The target is a glyoxalase, or possibly one domain of it: MPRPSHFEMPVDDPARAESFYRDVFGWTVQSFDGAPSYYGMVTTGPDSEPGINGGFFKRSADSVTSVTVSVESIEETLEKITAAGGSVVLGKSPIPSMGWFATCKDTEGNTFGLFTEDTAAG

The starting design is a helical minibinder of 75 residues: MTELEKVKLEAEKEAAKVVKELKRKGKHQLARNVIMFLIRAKKTAKDEAEDRVEYLRQMLENFIPQLQEMAKKLN

The predicted pose of the binder on its target:
């Protein structure tokens, strides 16, 4: 069944955000801070427990917190989204040899992502 | 091939090697983290046209080696 498998949150101050989530929930962050941008790879718990990992990224003008739903077929899911009143922001796009992704909006205006793992993508 | 296309292809190839190594070691959620990092980077590069090449070059030169080192240390 399609479920959220990743989240991303914009941050203004990476060190402050990393400290907050570490102190409150025990999350760990592998941070990569090079010009021109920052990314924090967030581990929320061990693979043996239920939960999802995420990312922190530097806030820009239209940044929002979003989730990515893992699906079996991007094309089939995009058809369902459109039929249900959502919209496609970025259609099926490859990450070569790793999978396919897309970006959508729901009926409420929330942005969310889709991902399908596929080693043949390209 | 444009400089942007060359840098993008190289970054994707190197990231794919990291993902394969993590999967081989059973670190599937961490492999997904790396994939999502790359997706975010591609979205950022698309949105910032004049800095696109430099952003991807920095990813290749700075971020990918750190991910490679991380993958080697796991187990």

The site spans target strands and their neighboring loops. The binder's second helix lies across the strands, its first meets target Pro96, Met98 and Glu117, and its third runs beside the target loop from Phe32 to Ser37. All structures and binding outcomes here are computed by a model, and none is measured.

What happens when Q29N and N33Q are made together in the second helix? Binder Gln29 hydrogen-bonds to target Asp47, while binder Asn33 touches target Met41 and bonds to Asn53 and the Val42 backbone. Predicted affinity rises, and this variant becomes the running best. Those hydrogen bonds persist, and binder Gln33 adds one to the backbone of target Gly54. Its longer reach may help, though this pair alone cannot separate the edits.

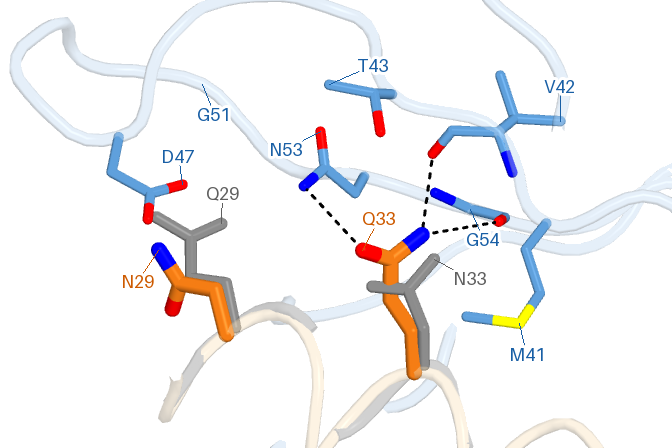
Q29N and N33Q are shown with old side chains in gray, new ones in orange, and target residues, including Val42, Asp47, Asn53 and Gly54, in blue. Here and below, any dashes link polar atoms that lie close in one sampled model; the text counts only contacts that most of the models share.

How does M36H fare, replacing a second-helix methionine nestled against target His6, Thr68 and Phe115? The modelled interaction gets weaker. Histidine meets the same three residues, but a rigid, polar ring probably fits among them less well than a flexible, hydrophobic chain.

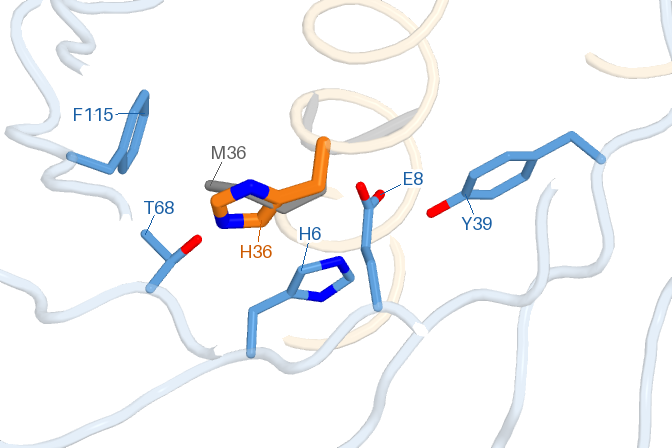
M36H is shown with target His6, Thr68 and Phe115.

Binder Asn29 hydrogen-bonds to target Asp47, so what does N29R do? It is predicted to weaken binding. Arginine forms a salt bridge with target Asp47 and bonds to the backbones of Asp47 and Glu49. These gains may not repay the cost of immobilizing a long, charged chain and stripping away its water.

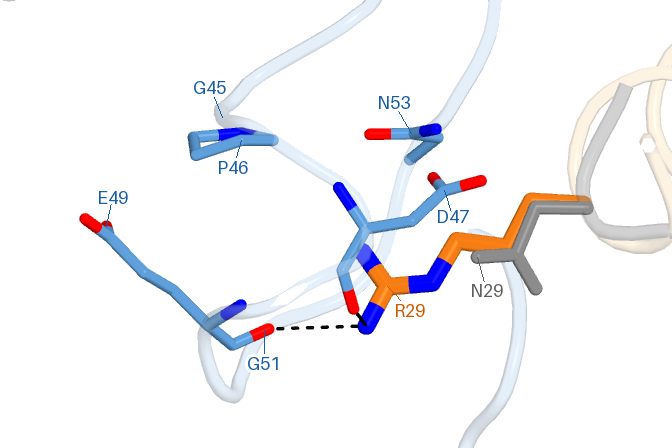
N29R appears beside target Asp47 and Glu49.

What follows from L30F, where the second helix's leucine rests against target Met41? Predicted affinity falls. Phenylalanine keeps that partner, but contacts with target Ser60, Pro36 and Phe101 are lost elsewhere, suggesting that the ring shifts how the binder sits.

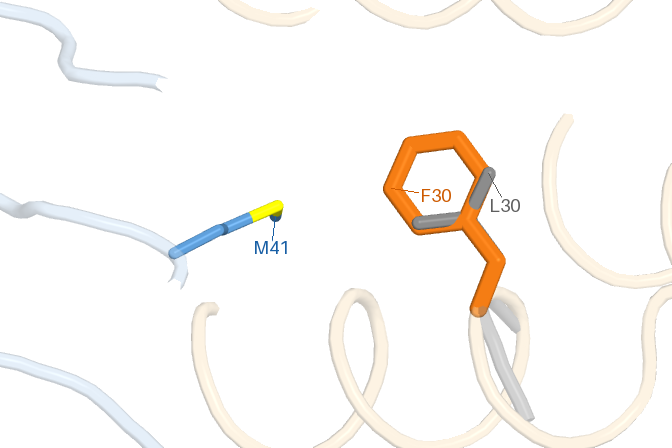
L30F is drawn with target Met41.

In the third helix, binder Met59 touches target Pro36; how does M59F compare? Predicted affinity is higher, and the edit joins the running best. The ring only grazes that proline, so direct contact does not explain the gain. It may instead support the binder's own helical packing.

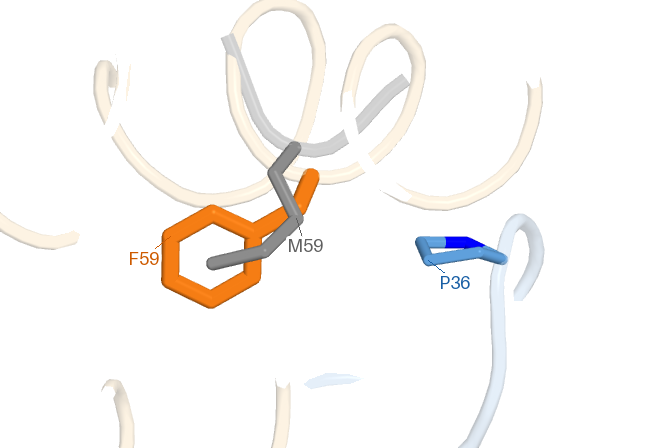
M59F appears next to target Pro36.

Does N29Q matter, returning the asparagine bonded to target Asp47 to glutamine? Predicted affinity is about the same, and binder Asn29 stays. Glutamine bonds to both target Asp47 and Asn53. Since either amide serves here, N33Q is the likelier source of the earlier paired gain.

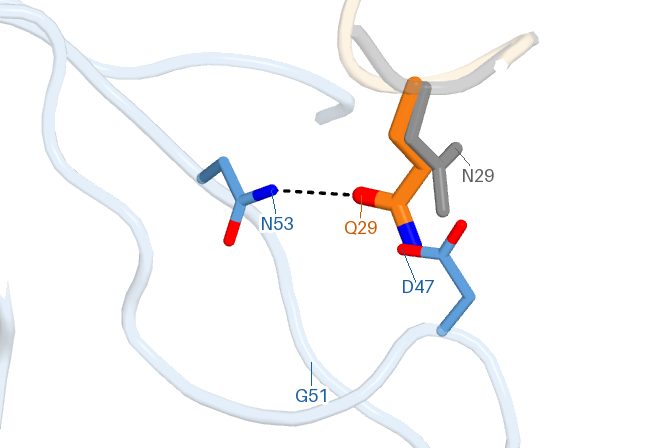
N29Q is shown with target Asp47 and Asn53.

What does F63W do to the third helix, whose phenylalanine lies against target Phe32, Asp33, Ala35, Pro36 and Ser37? The modelled interaction holds roughly steady, and the edit is set aside. Tryptophan reaches target Tyr38 and bonds to the Asp33 and Ala35 backbones, but accommodating its bulk may offset those additions.

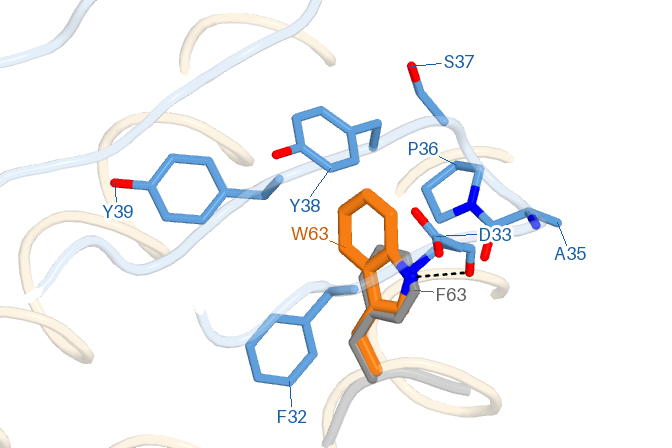
F63W is drawn with target Phe32, Asp33, Ala35, Pro36, Ser37 and Tyr38.

Farther along that helix, binder Leu67 contacts target Phe32, so what comes of L67V? Predicted affinity falls sharply. Valine has no lasting contact with the target. It is probably too short to reach the ring, and its branching near the backbone is less suited to a helix.

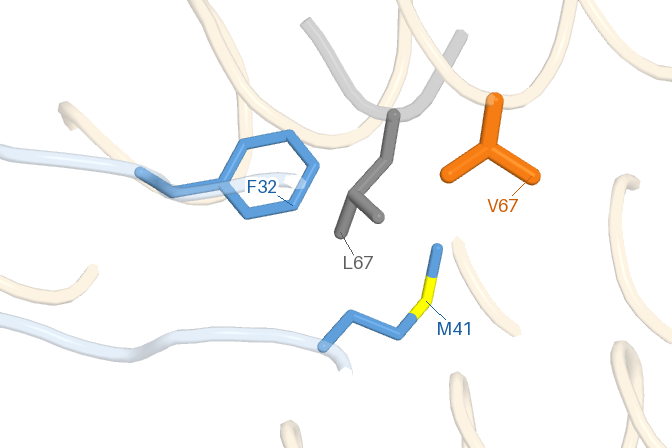
L67V appears with target Phe32 and Met41.

How does R40K fare, when this second-helix arginine forms a salt bridge with target Glu8 and lies along Tyr39 and Phe57? Predicted affinity hardly changes, and arginine is retained. Lysine keeps both aromatic contacts without the salt bridge, which suggests that this charge pair is dispensable.

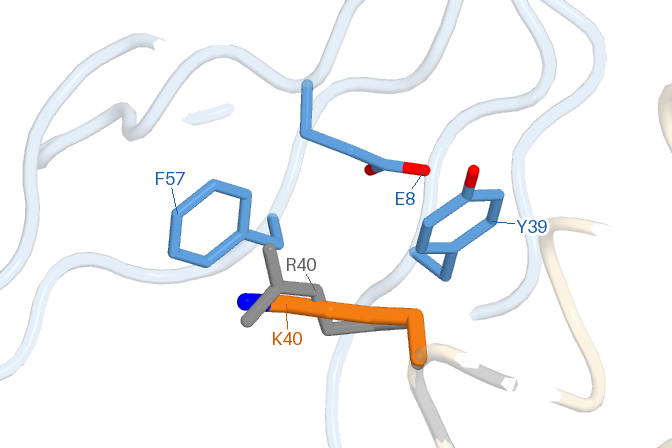
R40K is shown among target Glu8, Tyr39 and Phe57.

What about F63V, which shrinks the side chain spread along the target's Phe32 to Ser37 loop? The modelled interaction gets stronger, making this variant the running best. Valine touches just target Phe32 and Ala35, while binder Phe59 settles against target Pro36 and binder Asn62 moves its hydrogen bond to the target Gly34 backbone. A smaller residue may let helix and loop fit together more comfortably than either aromatic does.

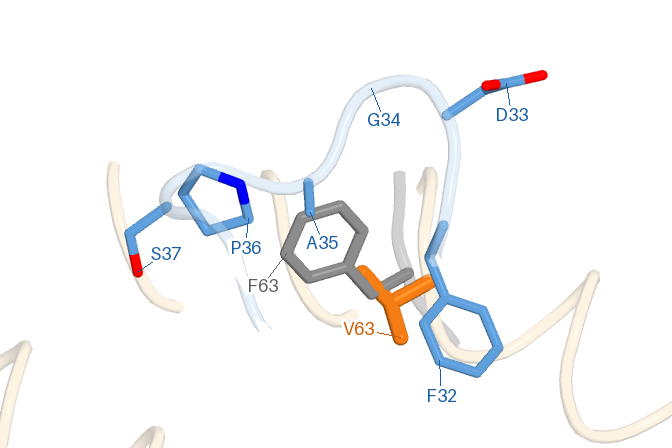
F63V appears beside the target loop from Phe32 to Ser37.

What is the effect of R40V, replacing the arginine that meets target Glu8, Tyr39 and Phe57? Predicted affinity is lower. Valine touches the first two but forms no salt bridge and misses target Phe57. Given the lysine result, the position seems to need length, perhaps together with positive charge.

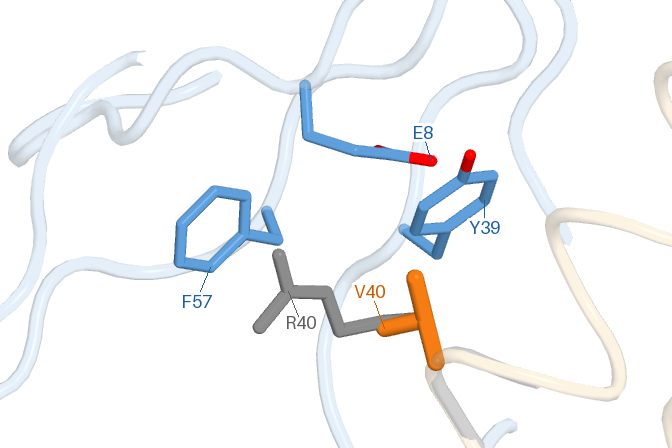
R40V is drawn with target Glu8, Tyr39 and Phe57.

Binder Phe37, in the second helix, sits against target Phe32, Tyr39 and Met41; what does F37H change? Predicted affinity stays about level, and phenylalanine remains. Histidine loses the methionine contact but keeps both aromatic neighbors, so a flat ring may be enough.

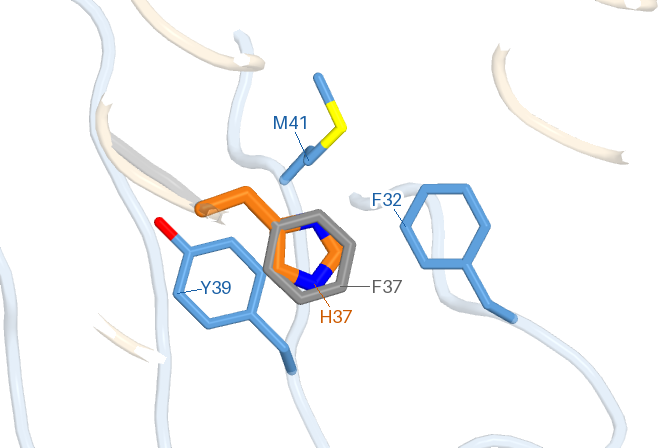
F37H is shown with target Phe32, Tyr39 and Met41.

How does N62A compare, given the third-helix asparagine's hydrogen bond to the target Gly34 backbone? There is little change in predicted affinity, and the edit is not kept. Alanine still touches that glycine. The bond probably adds little over those both partners could make with water.

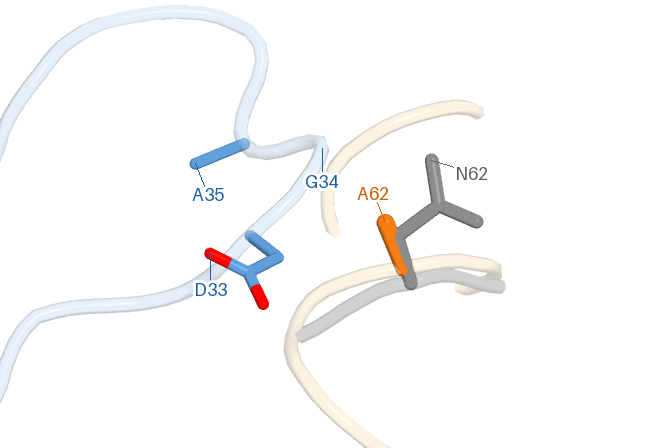
N62A appears near target Asp33, Gly34 and Ala35.

What happens with F37L and L67M together, where both old residues touch target Phe32 and the phenylalanine also meets target Tyr39 and Met41? The pair is predicted to weaken binding. Binder Leu37 keeps the aromatic partners but loses target Met41, and binder Met67 still reaches target Phe32. Histidine lost the same contact without penalty, so altered packing shape is a likelier cause, though neither edit is isolated.

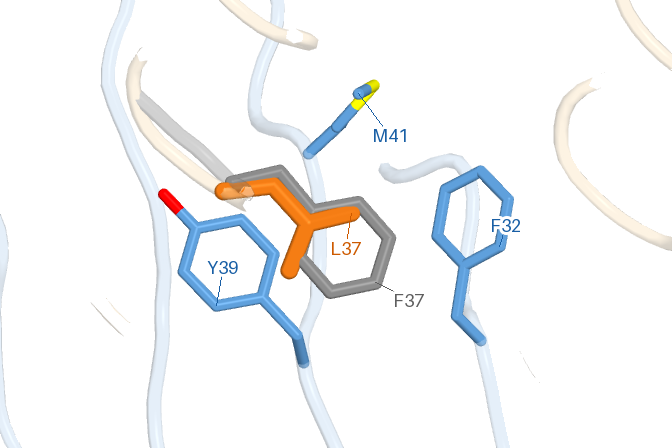
F37L is drawn with target Phe32, Tyr39 and Met41.

What does L67N do, putting an amide in place of the leucine against target Phe32? The modelled interaction gets much weaker. Asparagine contacts target Met41 instead. As with valine, this position loses the aromatic ring, suggesting that it needs a hydrophobic chain with sufficient reach.

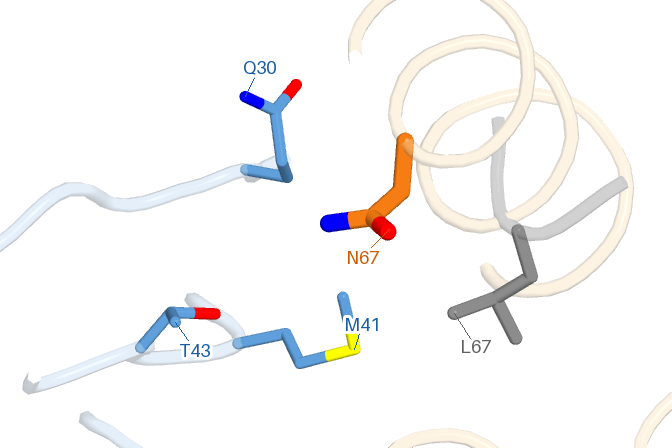
L67N is shown with target Gln30, Met41 and Thr43, with the old binder laid onto the new pose.

Binder Phe59 now rests on target Pro36, so how does F59L fare? Predicted affinity is far lower. Leucine leaves the proline and only brushes target Ala35. Aromatic faces pair well with proline rings, and that pairing, or phenylalanine's support of the binder fold, may be what leucine lacks.

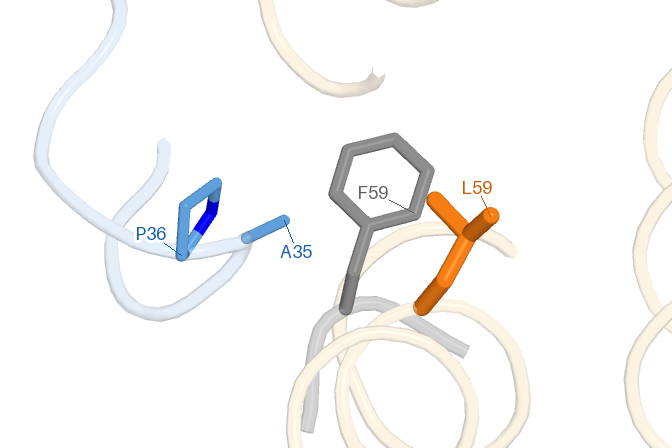
F59L appears beside target Ala35 and Pro36.

What follows when K42E, at a second-helix lysine skimming target Pro94 and Ile95, accompanies F59R, at the ring against target Pro36? Predicted affinity falls steeply. Binder Glu42 touches target Phe101, while binder Arg59 keeps the proline contact and bonds to the target Ser37 backbone. Losing the ring is a plausible cause given F59L, but the charge reversal could also contribute.

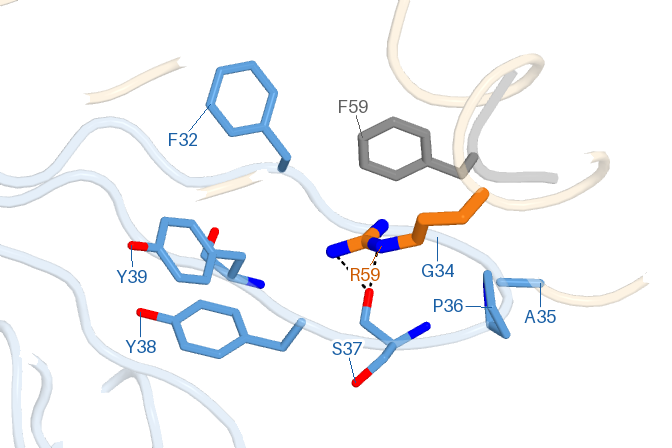
F59R is drawn with target residues including Pro36 and Ser37.

How do N62H and Q66N act together in the third helix? Binder Asn62 bonds to the target Gly34 backbone, and binder Gln66 touches target Phe32 and bonds to the Asp33 backbone. This variant is predicted to weaken binding. Histidine meets target Ala35 and the new asparagine keeps target Phe32, but both hydrogen bonds vanish. Since N62A is tolerated, the shorter amide or histidine's bulk may be responsible.

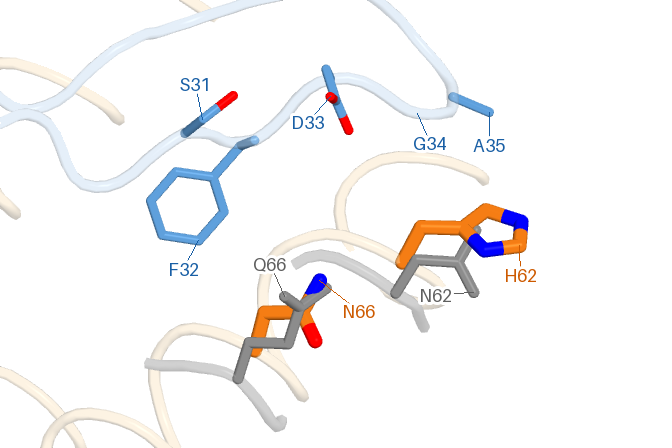
N62H and Q66N are shown along target Ser31 to Ala35.

What comes of I39A, trimming a second-helix isoleucine that contacts target Ile95 and Phe101? Predicted affinity is essentially unchanged, and isoleucine stays. Alanine scarcely reaches target Ile95, but binder Ile35 gains contact with that residue and may compensate.

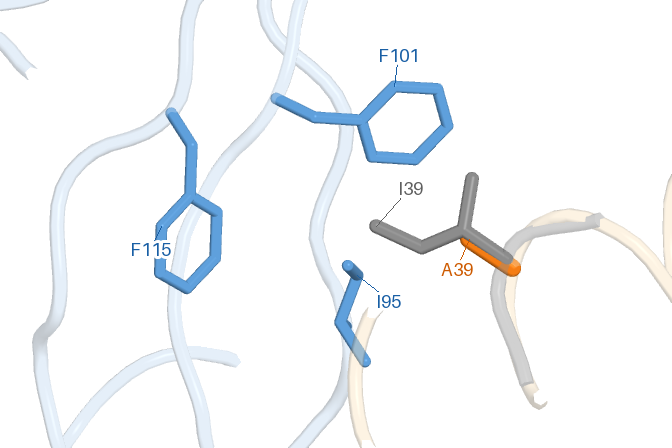
I39A appears with target Ile95, Phe101 and Phe115.

The best design overall carries Q29N, N33Q, M59F and F63V. Its predicted affinity is much higher than that of the start, and its interface is modelled with confidence.

Its sequence is: MTELEKVKLEAEKEAAKVVKELKRKGKHNLARQVIMFLIRAKKTAKDEAEDRVEYLRQFLENVIPQLQEMAKKLN

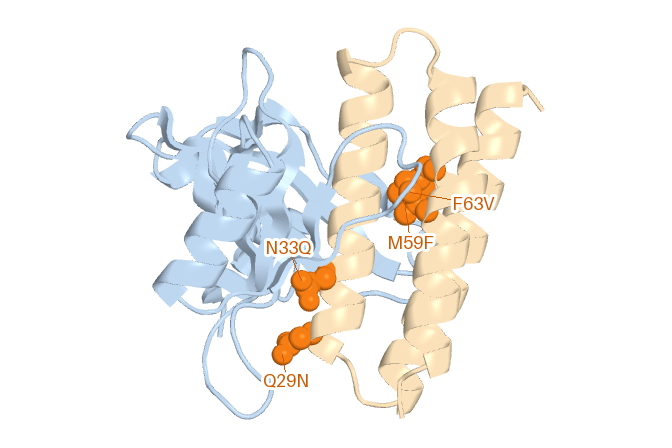
The whole final complex shows the target in pale blue and the binder in pale orange, with side chains that differ from the start as orange spheres.

Across the target's strands, the predictions favor a binder with Gln33 reaching the target backbone, a flexible, hydrophobic Met36, a ring at position 37 and a long, positive side chain at 40. Either amide suits binder position 29. Along the target's Phe32 to Ser37 loop, they favor an aromatic Phe59, a compact Val63 and a hydrophobic Leu67 on the binder, possibly helped by the reach of its Gln66. Binder positions 39 and 62 tolerate alanine.

The predictions argue most strongly against replacing the binder's ring at 59 or putting a short or polar residue at 67. They also disfavor arginine at 29, phenylalanine at 30, histidine at 36 and valine at 40. On this surface, they appear to reward side chains of fitting shape and reach more reliably than extra hydrogen bonds or salt bridges.